Q: The target is a DUF1499 domain-containing protein from Gemmatimonadota: MVARGFWEALTQNSAQTQENAEDPRLRGRTYVVPFARVWDEIVSMIESHQRWRLIRADEATGLIHAEATARVFRFVDDLRVKVKLDSNALTRVDMWSASRARRGDLGSNARRIARFCRELDRRLGIQS

The starting nanobody, numbered sequentially along its chain, is: QVQLQESGGGLVQAGGSLRLSCAASGNIFSIYLTGWYRQAPGKEREFVAGIYRDGSTYYADSVKGRFTISRDNAKNTVYLQMNSLKPEDTAVYYCAVVQRVRATNTPEYDYWGQGTQVTVSS

Structure prediction before any mutation:
Amino acid sequence: MVARGFWEALTQNSAQTQENAEDPRLRGRTYVVPFARVWDEIVSMIESHQRWRLIRADEATGLIHAEATARVFRFVDDLRVKVKLDSNALTRVDMWSASRARRGDLGSNARRIARFCRELDRRLGIQS
Amino acid sequence: QVQLQESGGGLVQAGGSLRLSCAASGNIFSIYLTGWYRQAPGKEREFVAGIYRDGSTYYADSVKGRFTISRDNAKNTVYLQMNSLKPEDTAVYYCAVVQRVRATNTPEYDYWGQGTQVTVSS
Repeated sequence: MVARGFWEALTQNSAQTQENAEDPRLRGRTYVVPFARVWDEIVSMIESHQRWRLIRADEATGLIHAEATARVFRFVDDLRVKVKLDSNALTRVDMWSASRARRGDLGSNARRIARFCRELDRRLGIQS
Repeated sequence: QVQLQESGGGLVQAGGSLRLSCAASGNIFSIYLTGWYRQAPGKEREFVAGIYRDGSTYYADSVKGRFTISRDNAKNTVYLQMNSLKPEDTAVYYCAVVQRVRATNTPEYDYWGQGTQVTVSS
């Protein structure tokens, strides 16, 4: 694997998805599922999470912002999700996750994205 | 394998109507999304309308209010009712399907029909 990617995970405090990401966990999701169903499921996932708080969900723009907090106040992280229809009328989901602390996240933001995407797949009835 | 056959194309004057049909055969029980696309000469293929298994429908902005997608499950056929046709609607119309709910990093339809020509004269 590219050494820069490994080094960045040790020193970065954020992760984001992109379609061509080297890390398959960070390629985001494109679903053969109606936008409204994907949107509602994402909002439900965030609202049901004990340590997450929904800050804003704007369906017209497809943007969602949530905070993830640990029991220790030092761990406040941001999660941003974008849901949109692509040019094939499939539902694209992209995510960005960042720690507010200004030190490396030890890959925790990438792992949060991966777990979120797996849970979303499960709720939508998708087999891996 | 799913085979798709479009029909219902033809020549029509502006303001007229046509109904396109997309008949599906083969392993049809797994079809989750059916879409209509069109391609005019010299242009890229563009989305027109789509219908999911649950009945949800989506339309390109250029056709909203004029085109209606629908499905007849008994005939395994999806229709595109095209009203108030304009010369700009002239294209080859293709139907396409996705067979199952999945997460994909390369969003594309699994099977495509051969296309049916629609020509709208002014």

A: All structures here, and all gains or losses in binding, are computed rather than measured.

Q: The first step is L33->F + V101->L + A103->Y. Binder L33 in CDR1 rests on target V32, while V101 and A103 in CDR3 meet target I126 and Y31, respectively. What happens?

A: Predicted affinity is higher, and this becomes the working design. F33 adds target L90, L101 keeps target I126, and Y103 spreads across target R29, Y31, D121 and I126. Larger side chains probably cover more surface, though no single replacement can take the credit.

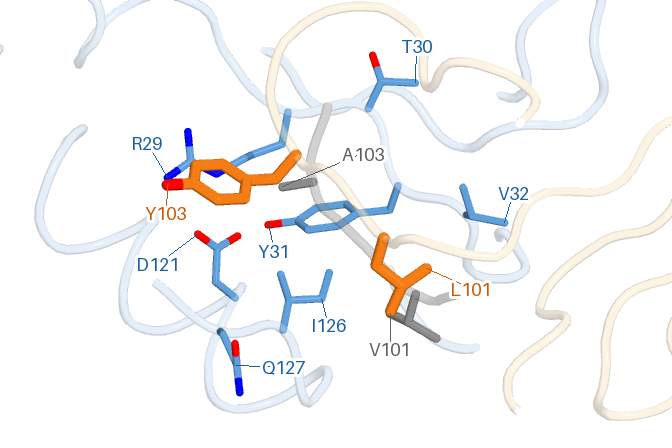
A103->Y and V101->L near target Y31 and I126, with old side chains gray, new ones orange and target residues blue. The close-ups each come from a single predicted structure, whose polar contacts are dashed; a bond that most other predictions lack is treated as absent in the text.

Q: What about F33->D + L101->K? F33 lies against target V32 and L90, and L101 against target I126.

A: Computed binding goes down sharply, so the working design stands. No reliable pose emerges, plausibly because charged groups suit these hydrophobic partners poorly.

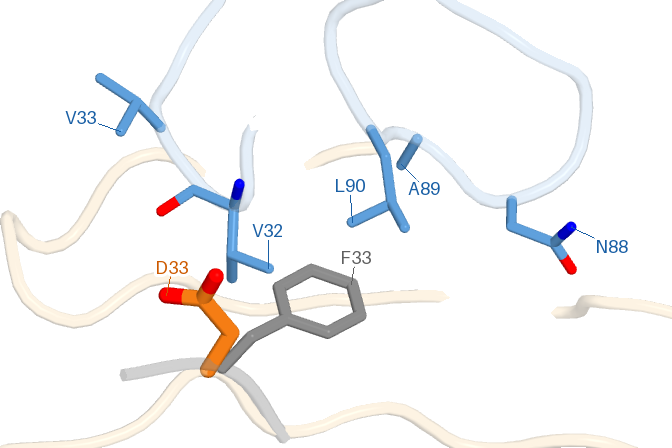
F33->D, overlaid on the earlier pose, near target V32 and L90.

Q: Next is F33->L + Y52->F + N105->S. F33 touches target V32 and L90. Y52 in CDR2 covers target V32, V33 and P34 and hydrogen-bonds to the backbone of target A89. N105 in CDR3 grazes target E19 and T30.

A: The variant underperforms in silico and is dropped. Its placement is uncertain. Phenylalanine lacks the hydroxyl for that hydrogen bond, which may contribute.

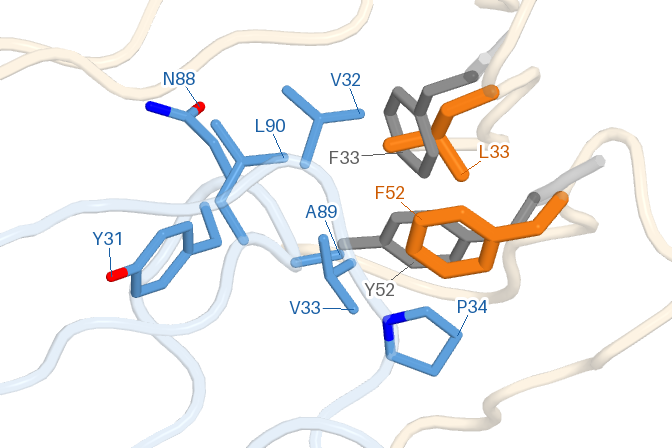
Y52->F and F33->L beside target V32, P34 and A89.

Q: And Y52->F + Y58->D + N105->Q + T106->S? Y52 bonds to target A89, Y58 in CDR2 sits on target L85 and A89, and both CDR3 residues brush target E19.

A: This is predicted to be severely damaging, with no dependable pose. Besides losing the hydroxyl at binder position 52, it puts a charge beside a nonpolar patch, a possible extra cost.

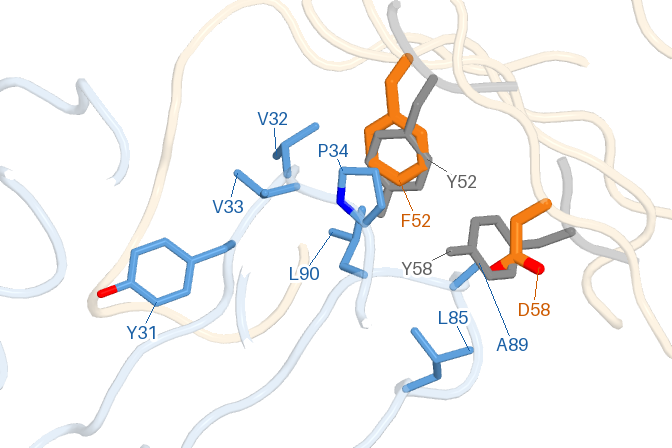
Y52->F and Y58->D near target P34, L85 and A89.

Q: How does Y52->W + Y103->R fare? Y52 lies along target V32 to P34, and Y103 across target R29, Y31, D121 and I126.

A: Predicted affinity is far lower, and the new contacts cannot be trusted. Tryptophan may not fit where tyrosine does, and arginine could be repelled by target R29 despite the nearby aspartate.

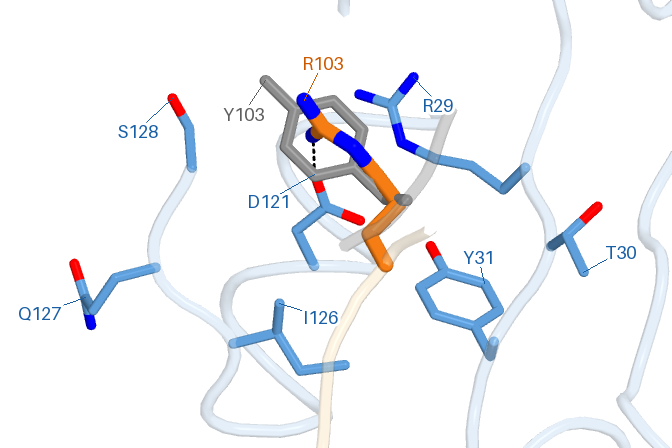
Y103->R among target R29, Y31 and D121.

Q: Y52->A + D54->S stays within CDR2. Y52 bridges target V32 to P34 and A89, while D54 only skims target P34. What is the result?

A: It underperforms badly in silico and cannot be placed with confidence. Since D54 makes so little contact, losing the tyrosine is the likelier cause.

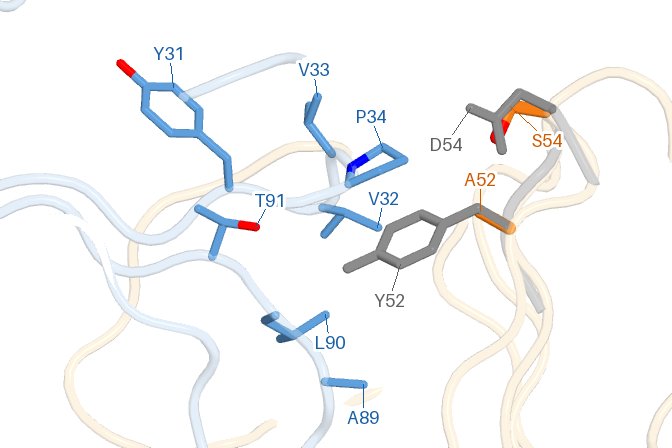
Y52->A and D54->S, overlaid on the earlier pose, near target P34 and A89.

Q: What of Y52->S + L101->M + Y103->F + Y109->G? Y52 bonds to target A89, L101 and Y103 share target I126, and Y109 in CDR3 just reaches target N88.

A: Computed binding goes down steeply, leaving no credible pose. Serine has a hydroxyl but is probably too short to stand in for Y52, although the other replacements cloud that reading.

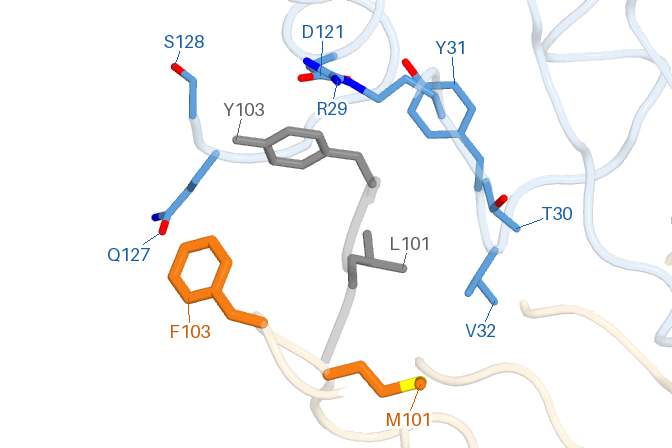
Y103->F and L101->M, overlaid on the earlier pose, near target Y31 and D121.

Q: Then comes F33->L + R102->Q + Y103->A. F33 meets target V32 and L90, R102 in CDR3 brushes target T30 and Y31, and Y103 covers the patch around target Y31.

A: It is predicted to be tolerated, with about the same result, so the working design stays. L33 keeps target V32, Q102 grazes target T30, I126 and Q127, and A103 only skims its patch. Framework Y37 also stops resting on target N88. These thinner contacts do not explain why the result holds.

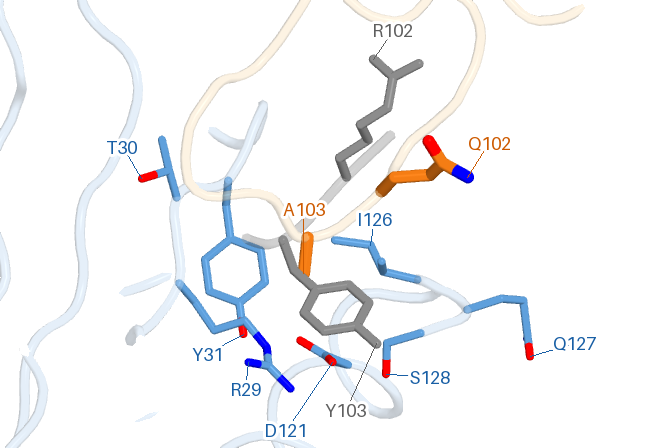
Y103->A and R102->Q near target T30, Y31 and I126.

Q: What does Y52->F + V98->I + Y103->V do? Y52 bonds to target A89, V98 in CDR3 touches target V32, and Y103 lies over target Y31 and its neighbours.

A: Predicted affinity is much lower, and the pose is unresolved. Alanine at binder position 103 is tolerated in the previous combination, so suspicion falls more on Y52->F than on losing that ring.

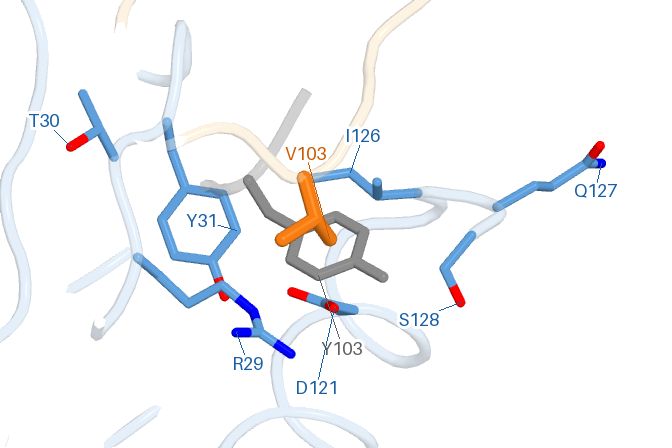
Y103->V beside target R29, Y31 and D121.

Q: And Y52->R + Y58->L + Y103->L? These tyrosines cover, in order, target V32 to P34, target L85 and A89, and the patch around target Y31.

A: The combination is predicted to be very damaging and yields no trustworthy complex. Removing three rings may strip away too much packing, and arginine brings charge to a largely nonpolar site.

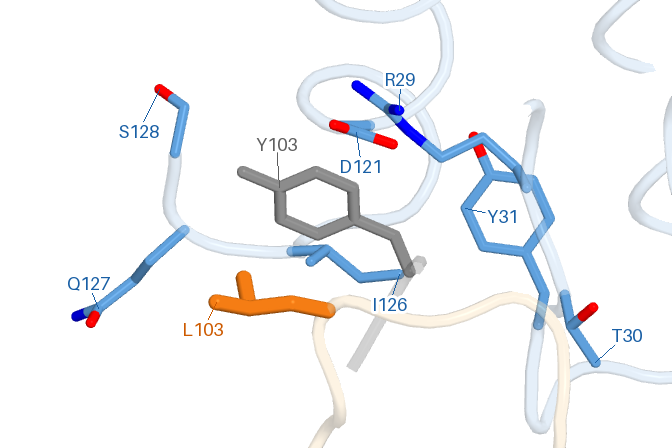
Y103->L, overlaid on the earlier pose, near target Y31 and I126.

Q: How about Y52->E + V98->L + T106->N? Y52 and V98 both press on target V32, and T106 grazes target E19.

A: Computed binding goes far down, with no reliable placement, and the working design is unchanged. Glutamate probably cannot reproduce the packing or hydrogen bond of Y52.

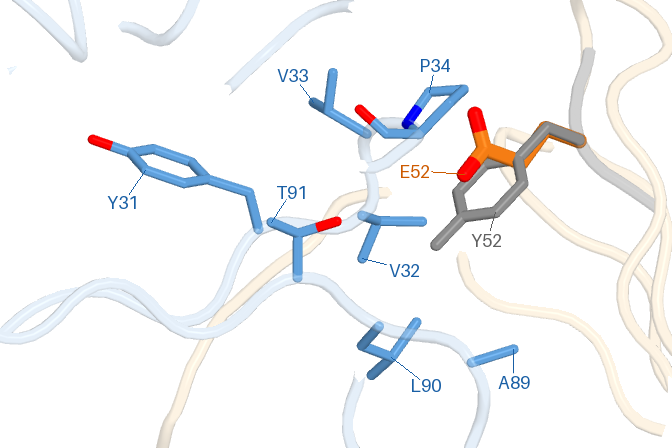
Y52->E, overlaid on the earlier pose, near target V32, P34 and A89.

Q: What happens with V98->I alone, where the valine rests on target V32?

A: It outperforms the working design in silico and takes its place. I98 touches the same residue, and its extra carbon presumably fills the space better. This suggests that the earlier loss with V98->I stems from the accompanying replacements.

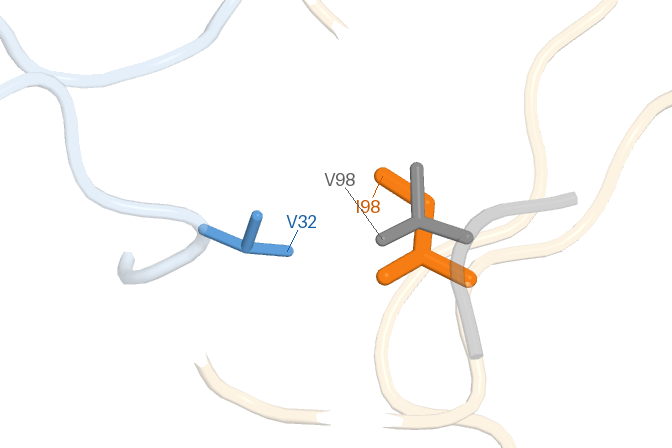
V98->I beside target V32.

Q: Next is Y32->Q + F33->L in CDR1. Binder Y32 brushes target V32, and F33 now leans on that valine alone.

A: Predicted affinity is higher, and both are kept. Q32 grazes target V32, and L33 lightly meets target V32, N88 and L90. Framework F47 gains contact with target S87, and binder Y58 hydrogen-bonds to the backbone of target F35, while binder L101 loosens from target I126. Smaller side chains may let the nanobody settle differently.

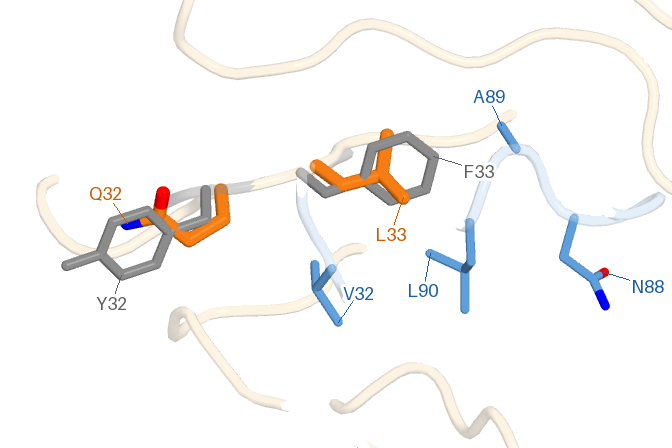
F33->L and Y32->Q near target V32, N88 and L90.

Q: What about D54->A + Y58->I + L101->V + Y103->F? D54 skims target P34, and Y58 bonds to target F35 while covering target L85 and A89. L101 grazes target V32, V33, L124 and I126, and Y103 sits on target R29, Y31 and D121.

A: The set is predicted to be advantageous and is carried forward. A54 has no steady contact, I58 rests on target A89, V101 meets target I126, and F103 adds that isoleucine to its patch. Binder Q32 now lies against target V32 and hydrogen-bonds to its backbone, and binder Y52 bonds to the backbone of target V33. These gains may outweigh the bond lost with Y58.

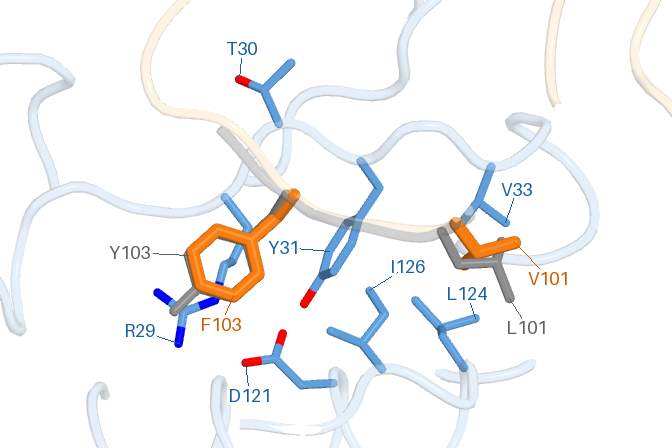
Y103->F and L101->V near target Y31, L124 and I126.

Q: And R100->G + F103->Y? R100 in CDR3 just reaches target V32, and F103 covers target R29, Y31, D121 and I126.

A: Computed binding goes up, giving a new working design. Both positions keep the same partners, so the contacts do not explain the gain.

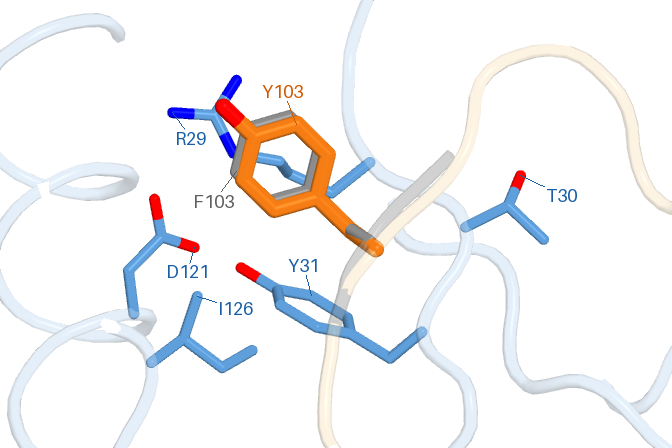
F103->Y among target R29, Y31, D121 and I126.

Q: Which design is best overall?

A: The one carrying Y32->Q + D54->A + Y58->I + V98->I + R100->G + A103->Y, with a confidently modelled interface and far higher predicted affinity than the start: QVQLQESGGGLVQAGGSLRLSCAASGNIFSIQLTGWYRQAPGKEREFVAGIYRAGSTIYADSVKGRFTISRDNAKNTVYLQMNSLKPEDTAVYYCAVIQGVRYTNTPEYDYWGQGTQVTVSS

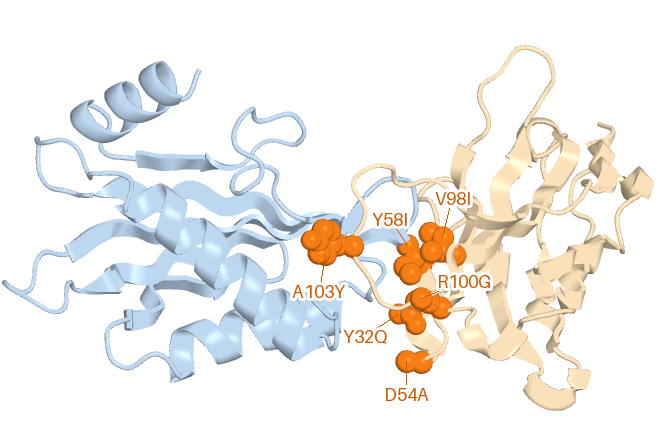
The final complex, with the target pale blue, the binder pale orange and side chains that differ from the start as orange spheres.

Q: What does this target want from a binder?

A: The predictions favor nonpolar packing and hydrogen bonds to backbone along two target stretches, T30 to P34 and L85 to L90. Binder Y52 bridges them with its ring and hydroxyl. Every variant replacing it underperforms in silico, even with phenylalanine, though it is never replaced alone.

Around it, the predictions favor isoleucine at binder position 98, the only isolated gain. In combination, they favor glutamine at 32 to reach the target backbone, and hydrophobic side chains at 33, 58 and 101, which need not be large. A ring at 103 covers the patch around target Y31, though it appears dispensable in one combination.

The final model also has binder R102 and T104 pairing backbone to backbone with target V32 and T30, while binder Y37, F47, P107 and Y109 hold target N88.

The predictions argue against disturbing Y52 or placing charges at binder positions 33, 52, 58 or 101, which face mostly nonpolar surface.